The binder covers a surface of the target, a YubB ferredoxin-like domain-containing protein, that is built mostly from strands and their neighbouring loops, with aromatic side chains lying among charged ones. The 65-residue minibinder meets it with its opening loop and its first and third helices.

Target sequence: MTQTESPYPDIEVYIRGISTRAIKEWVEQLSESPVDWSTRGKTLLGTSTLGGHSIPVHVIEEACEGYHCLWWESDKTPWKTDLDCAREVFKALGGTVRCSLGSWSGQPDDAGWMEISSDGERTIQWDNPA

Starting binder: KPKINLRRNIRLIVNIFLEVRRRTGQRSFTFEEIRAVTRKELPLFPDEVIDIISSRAKKELEKLN

This is the structural model for those sequences.
């Protein structure tokens, strides 16, 4: 089977120890145009402009215990993988950042997770307890 | 509180509807049909997250049609 080499259809990273306000501000610094945010429940929804592309971005407060989710709903981000984005988040904001190492396509539930922190990068198992 | 894993859960919902498509021949699904299944599968998730997952699953199903 031949598959086209393409970025993930989205970018999804999880962040602990950094406020949603700080995440929001970093997204605004990256965006080439102002970001108009709206709020639905615990989610900030905005549209960023990266590399000339309109990219929906979500900040989900406490998507799991202690972690906010930053989700870029587009395959047109500058990142090829969640890990590329996670590294950039850590460099800019610090804290602890986690991302899946699995691809969008068809893998069973657990390709593993990467955790990035001041202690370095390590592969972890981060399962839903249910 | 269950972990919100958007990619995994969107894939879960898409795969459910791909199986429905295979079994019944129905190819198109409304947002409300998809949302109902999403809520059943993920009953503890907030409504806004259910909507996000359902909307994206619908888009993915349309690409695969």
């Amino acid at each position: 089977m031949t598959q086209t080499e393409s970025p993930y259809p989205d970018i999804e990273v999880y962040i602990r120890g950094i406020s949603t306000r700080a995440i929001k501000e970093w997204v605004e610094q990256l965006s080439e145009s102002p970001v108009d945010w709206s709020t639905r429940g615990k989610t900030l929804l905005g549209t960023s402009t990266l590399g000339g592309h309109s990219i929906p971005v979500h900040v989900i407060e406490e998507a799991c215990e202690g972690y906010h989710c930053l989700w870029w709903e587009s395959d047109k981000t500058p990142w090829k993988t969640d890990l590329d984005c996670a590294r950039e988040v850590f460099k800019a904001l610090g804290g602890t950042v986690r991302c899946s190492l699995g691809s969008w396509s068809g893998q069973p539930d657990d390709a593993g997770w990467m955790e990035i922190s001041s202690d370095g990068e390590r592969t972890i198992q981060w399962d839903n307890p249910a | 509180k269950p972990k919100i894993n958007l990619r995994r859960n969107i894939r879960l919902i898409v795969n459910i509807f791909l199986e429905v498509r295979r079994r019944t021949g129905q190819r198109s699904f409304t947002f409300e049909e998809i949302r109902a299944v999403t809520r059943k599968e993920l009953p503890l998730f907030p409504d806004e997250v259910i909507d996000i997952i359902s909307s994206r699953a619908k888009k993915e199903l349309e690409k695969l049609n």

All structures and binding effects here are computed, and only experiments could confirm them. Every swap is made in the binder, and each mutant is built from and compared with the incumbent, the best design so far.

Problem. Binder N5 rests on target W113, and binder I52 on target H58 and W71. Binder R7 forms salt bridges with target D10 and D82 and lies against Y8 and W104. What happens with N5K, R7N and I52L?

Solution. The mutant is predicted to weaken binding greatly, and no reliable pose emerges. Losing arginine's charge beside acidic residues is a plausible cause, but the three swaps cannot be separated.

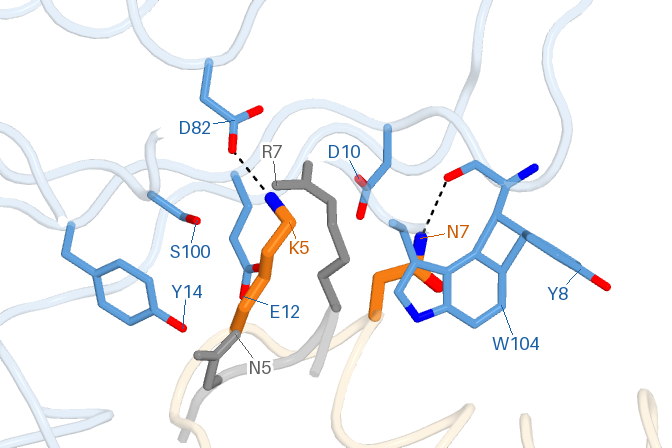
R7N and N5K near target D10, E12, D82 and W104, with old side chains gray, new ones orange and target residues blue. Dashes in these pictures mark polar contacts in a single prediction; only those that persist from model to model count as bonds in the text.

Problem. Binder E48, in the third helix, leans on target R40 and hydrogen-bonds to the backbone of K42. What does the shorter acid of E48D do?

Solution. Predicted binding is essentially unchanged, so the incumbent stays. Aspartate keeps both contacts and adds hydrogen bonds to target T43. Either acid seems to suit this basic patch, and extra contacts need not bring a gain.

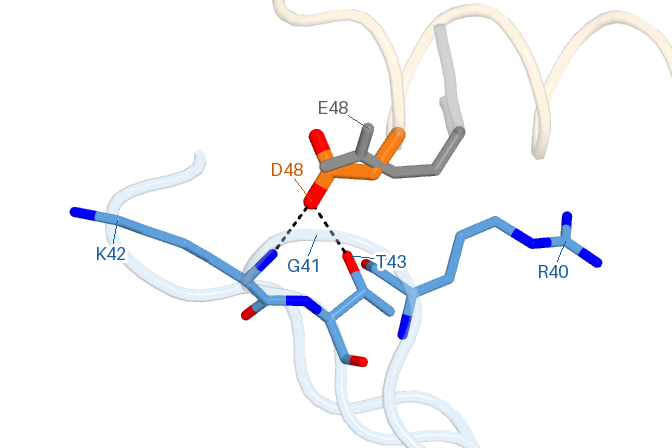
E48D beside target R40, K42 and T43.

Problem. Binder R8, in the first helix, has no lasting contact with the target. Does R8K matter?

Solution. The mutant scores level with the incumbent and is not kept. Lysine grazes target N128 and P129, while binder K3 loses its hydrogen bond to target W126 and binder L6 its side-chain contact with E12. Keeping the charge at a peripheral position probably changes little.

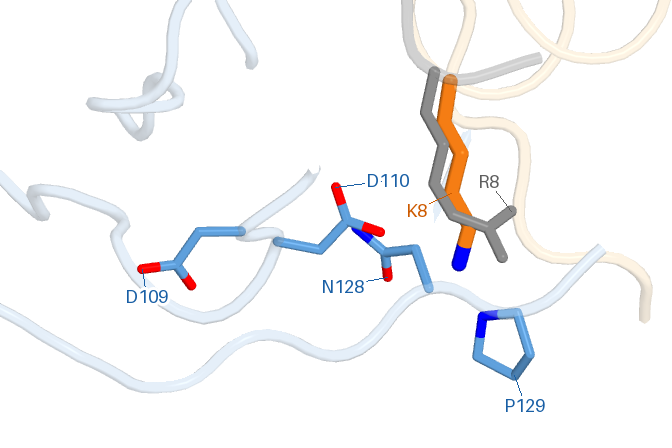
R8K with target D109, N128 and P129.

Problem. Binder I4 touches target A63 and uses its backbone to hydrogen-bond to A63 and Y14. Binder R7 pairs with target D10 and D82, and binder I52 meets H58 and W71. How do I4N, R7M and I52L fare?

Solution. They are expected to reduce affinity sharply, leaving the binder without a dependable placement. Methionine has much of arginine's length but cannot form salt bridges. That may matter, though either other swap could contribute.

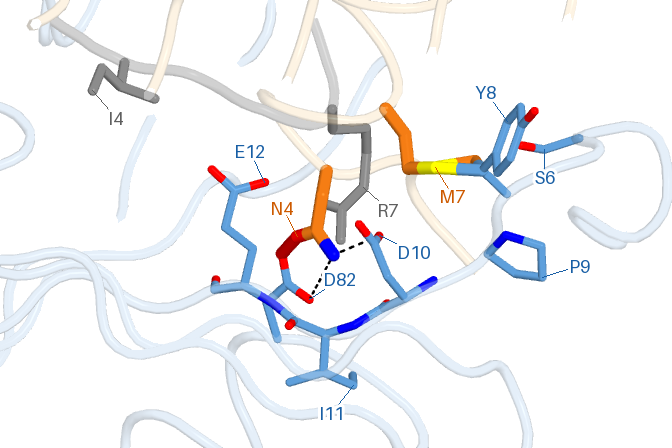
R7M and I4N near target Y8, D10, E12 and D82.

Problem. Binder I4 sits against target A63, binder L6 against E12 and W71, and binder E48 against R40. What follows from I4W, L6H and E48N?

Solution. This mutant scores far below the incumbent, and its pose is uncertain. It adds bulk to the loop, makes a hydrophobic contact more polar and removes an acid beside an arginine. Any of these could be costly.

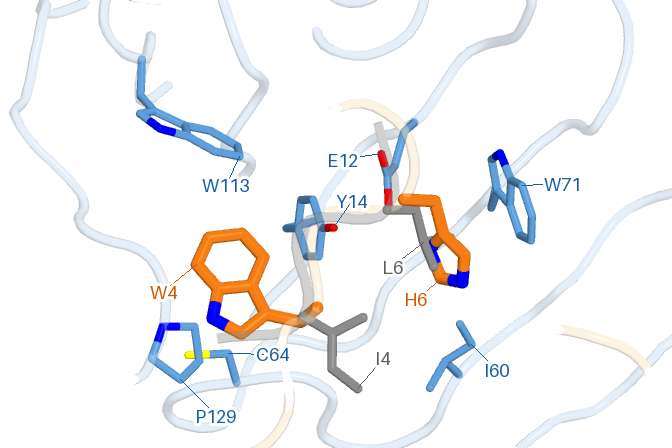
I4W and L6H among target E12, Y14, C64, W71 and W113.

Problem. Besides touching target E12 and W71, binder L6 hydrogen-bonds to E12 through its backbone. What does L6H do alone?

Solution. It is predicted to impair binding, though less than the triple swap. Histidine keeps those contacts and reaches target I60. The loop's contacts shift: binder I4 gains target Y14, C64 and W113, while binder K3 loses C64 and W126. A polar ring probably suits this largely hydrophobic site less well than leucine.

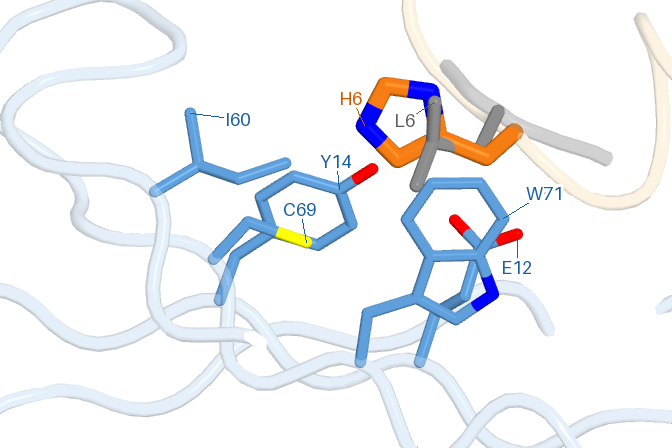
L6H with target E12, Y14, I60, C69 and W71.

Problem. In the third helix, binder E48 contacts target R40 and K42, binder D51 forms a salt bridge with R40, and binder E60 lies on W104. What comes of E48A, D51K and E60N?

Solution. The model predicts much weaker binding and cannot settle on a pose. Both acids near target R40 are gone, and one becomes a positive charge. Repulsion is a reasonable guess, although no swap is tested alone.

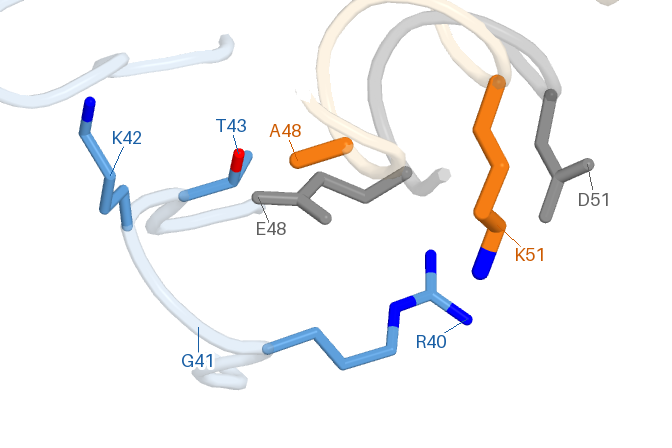
E48A and D51K facing target R40, K42 and T43.

Problem. Binder R7 bridges to target D10 and D82 and hydrogen-bonds to the backbone of D10. What is the effect of R7E?

Solution. This one swap is predicted to diminish binding drastically, with no trustworthy pose remaining. Glutamate presumably replaces attraction with repulsion among target D10, E12 and D82. The result supports the suspicion that losing arginine also hurts the R7N and R7M mutants.

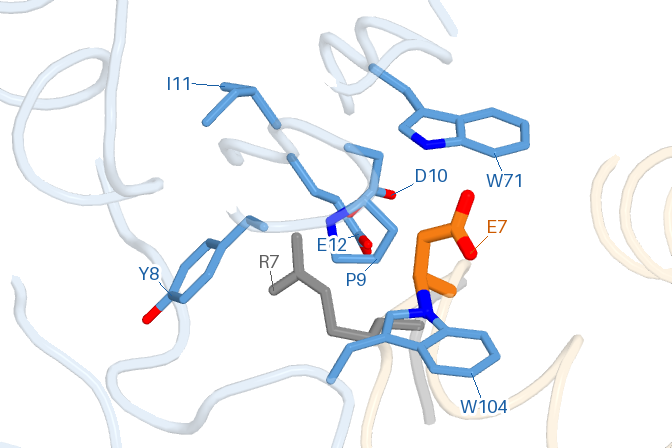
R7E near target Y8, D10, E12 and W104.

Problem. Binder K3 touches target C64 and W126, binder N5 touches W113, and binder E48 meets R40 and K42. Where do K3Q, N5F and E48D lead?

Solution. The mutant is predicted to strengthen binding greatly and becomes the incumbent, carrying all three swaps forward. Binder F5 nestles among target Y14, C64, W113 and W126. Binder Q3 trades target W126 for a hydrogen bond to E65, and binder D48 again engages T43. The backbone hydrogen bond to target Y14 passes from binder I4 to L6, and binder R7 gains a salt bridge with target E12.

Since E48D alone is neutral, the loop swaps probably supply the gain. Phenylalanine filling an aromatic pocket is an appealing explanation, but its share cannot be separated from glutamine's.

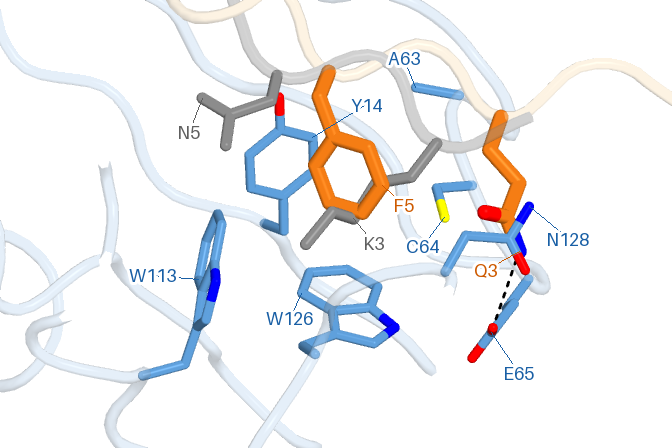
K3Q and N5F with target Y14, C64, E65, W113 and W126.

Problem. Binder F5 now occupies that pocket, binder R7 pairs with target D10, E12 and D82, and binder D48 contacts R40, K42 and T43. What about F5E, R7E and D48S?

Solution. Affinity is expected to fall steeply, and no convincing complex forms. R7E, already damaging alone, could suffice. Placing a charge among aromatic rings and removing the acid near target R40 may add to the loss.

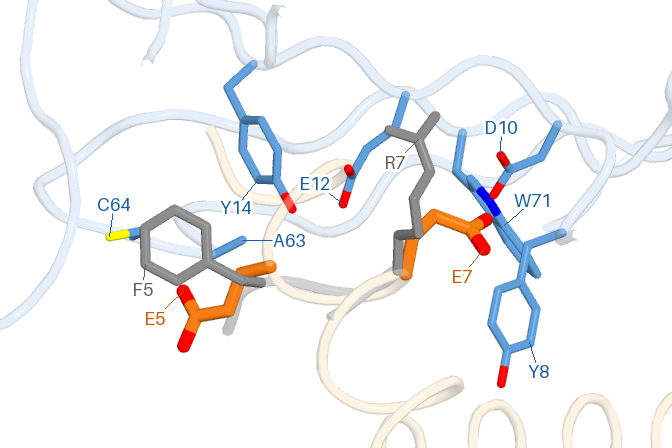
R7E and F5E, laid onto the earlier design's pose, near target D10, E12, Y14 and C64.

Problem. Binder P2 brushes target A63, binder L6 fits against I60, C69 and W71, and binder R11 hydrogen-bonds to the backbone of G106. How do P2E, L6V and R11G compare?

Solution. They leave predicted binding about where it is, and none is retained. Binder E2 still brushes target A63, V6 keeps its backbone hydrogen bonds but loses target I60, and G11 makes no lasting contact. Binder V49 picks up target K42. A smaller aliphatic residue seems tolerable at position 6, unless the swaps offset one another.

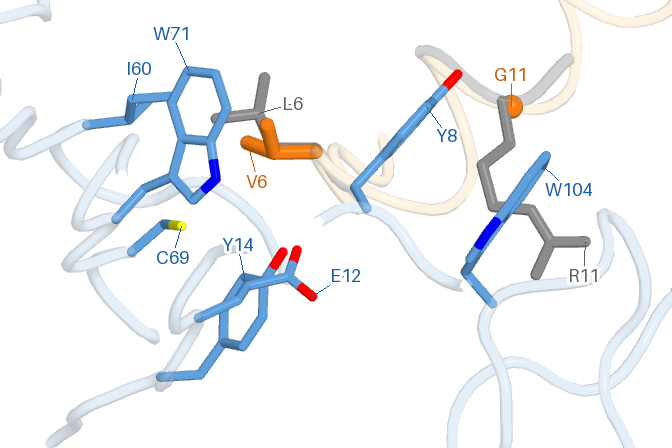
L6V and R11G with target I60, C69, W71 and W104.

Problem. Alongside its salt bridges, binder R7 hydrogen-bonds to target E12 through its backbone. What does R7P bring?

Solution. It is predicted to impair binding severely, and the binder's position becomes unclear. Proline has neither a positive charge nor a backbone NH, and it can distort a helix. Loss of the arginine is common to every mutant at this position.

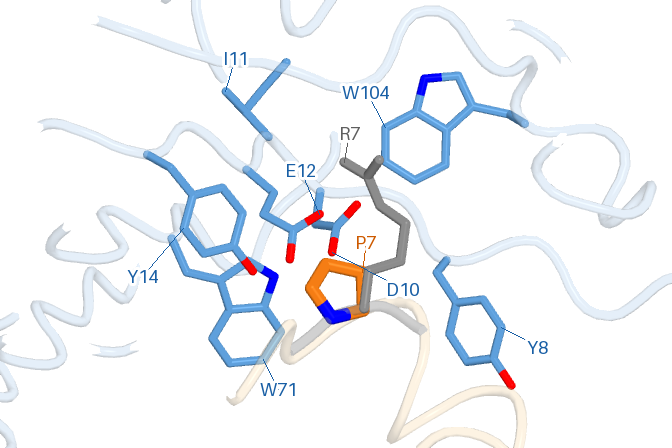
R7P, laid onto the earlier design's pose, near target D10, E12 and W104.

Problem. Binder I10 rests on target W71, binder I52 on T43 and H58, and binder K59 pairs with E73. What results from I10Y, I52F and K59E?

Solution. The mutant scores well below the incumbent, by a large margin and without a credible pose. The larger rings may crowd the target's strands, and the new glutamate may repel target E73. Which matters most is unresolved.

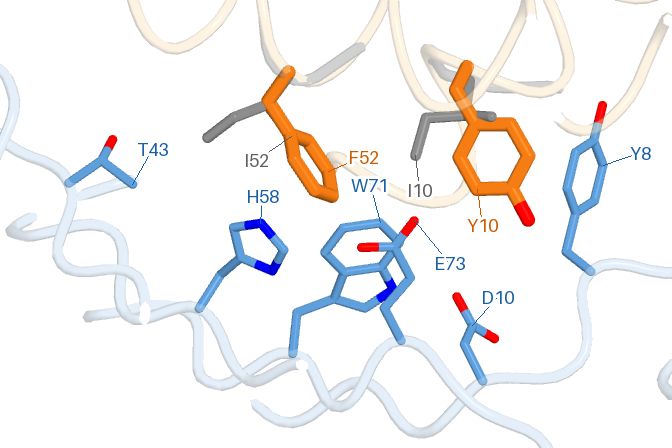
I52F and I10Y, laid onto the earlier design's pose, with target T43, H58, W71 and E73.

Problem. Binder K1 and R39 make no persistent target contact, while binder P46, in the loop before the third helix, lies against target K42. What do K1L, R39K and P46S change?

Solution. They are predicted to weaken binding. Binder L1 and K39 remain uninvolved, and S46 only skims target K42. Proline may help by stiffening the loop, but the contacts explain little here.

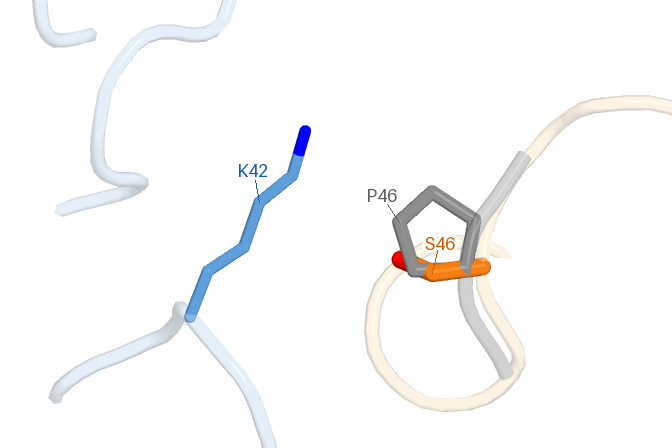
P46S beside target K42.

Problem. Binder L6 sits among target I60, C69 and W71, with backbone hydrogen bonds to E12 and Y14. How does the site respond to L6W?

Solution. The swap is expected to reduce affinity heavily, and no pose is well supported. Tryptophan is probably too large to fit while the backbone stays close enough for those hydrogen bonds.

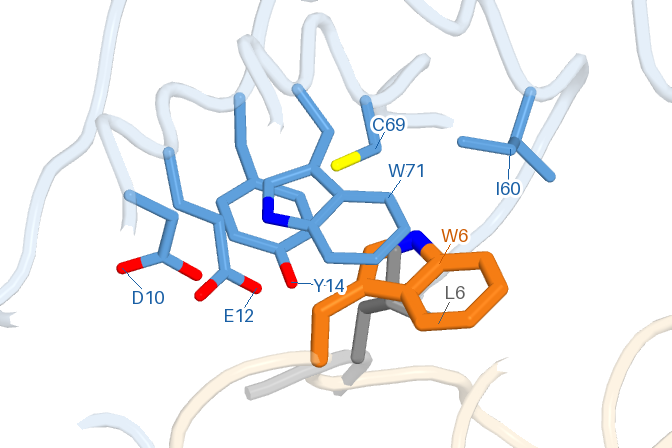
L6W among target E12, Y14, I60, C69 and W71.

Problem. Binder I4 touches target A63, binder D48 engages R40, K42 and T43, and binder K63 grazes P9. What is the outcome of I4V, D48N and K63R?

Solution. A large drop in binding is predicted. Binder V4 keeps only its backbone hydrogen bond to target A63, N48 loses its hydrogen bonds to the backbone of target K42 and T43, and R63 has no lasting partner. Binder R7 also loses its salt bridge to target E12, and binder I52 its contact with T43. Neutralizing position 48 may be responsible, but it is not isolated.

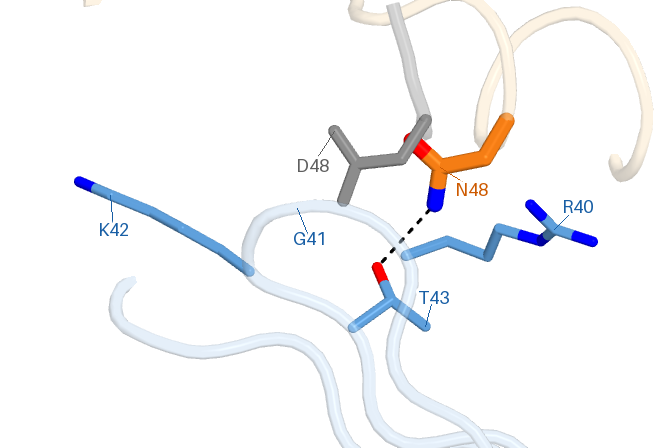
D48N with target R40, K42 and T43.

Problem. Binder L6 still contacts target I60, C69 and W71. What does its isomer do in L6I?

Solution. It is predicted to boost binding, and this mutant becomes the incumbent. Isoleucine retains the backbone hydrogen bonds and the contacts with target I60 and W71, but leaves C69. The contacts do not explain the gain, though branching nearer the backbone may fit this tight site better.

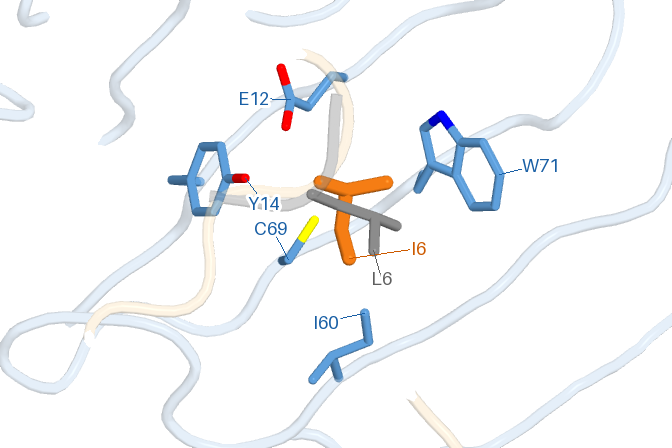
L6I with target E12, Y14, I60, C69 and W71.

Problem. Binder I6 meets target I60 and W71. Binder R11 and E60 both lie on target W104, and R11 now forms a salt bridge with D109. What happens with I6M, R11Q and E60L?

Solution. The mutant scores below the incumbent and is set aside. Binder M6, Q11 and L60 keep the same packing partners, and binder R56 gains a hydrogen bond to the backbone of target P9, but the bridge to D109 disappears. That loss or methionine's flexibility could contribute, although the earlier neutral mutant containing R11G cautions against blaming position 11.

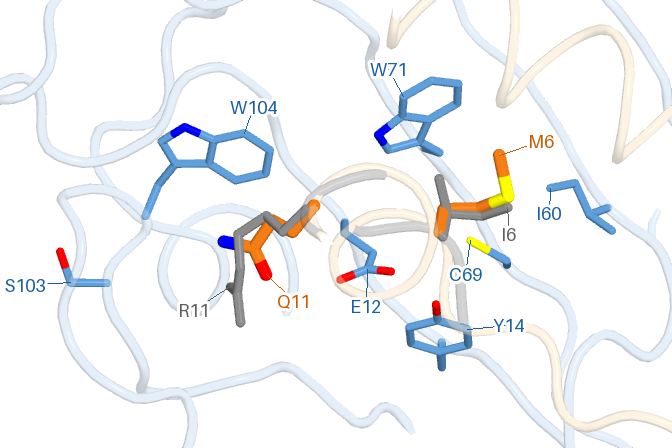
I6M and R11Q with target I60, W71 and W104.

The best design overall carries K3Q, N5F, L6I and E48D. It is predicted to improve binding greatly over the start, with a confidently modelled interface.

Final binder: KPQIFIRRNIRLIVNIFLEVRRRTGQRSFTFEEIRAVTRKELPLFPDDVIDIISSRAKKELEKLN

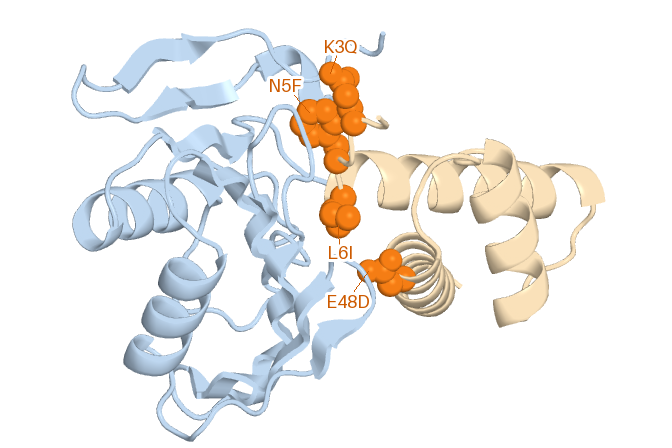
The final complex, with the target pale blue, the binder pale orange and side chains that differ from the start as orange spheres.

For this target, the predictions favor a binder anchored by positions 5 to 7. They favor arginine at 7, beside target D10, E12 and D82, and a compact aliphatic residue at 6, best of all isoleucine, against I60 and W71 with its backbone bonded to E12 and Y14. Phenylalanine at 5, among target Y14, W113 and W126, is favored together with glutamine at 3.

With less direct evidence, they favor acids at binder positions 48 and 51 near target R40, isoleucines at 10 and 52 by W71, and lysine at 59 opposite E73. The clearest things to avoid are glutamate or proline at 7 and histidine or tryptophan at 6. Removing the acid at 48 is also suspect, since every mutant that does so is predicted to bind far more weakly.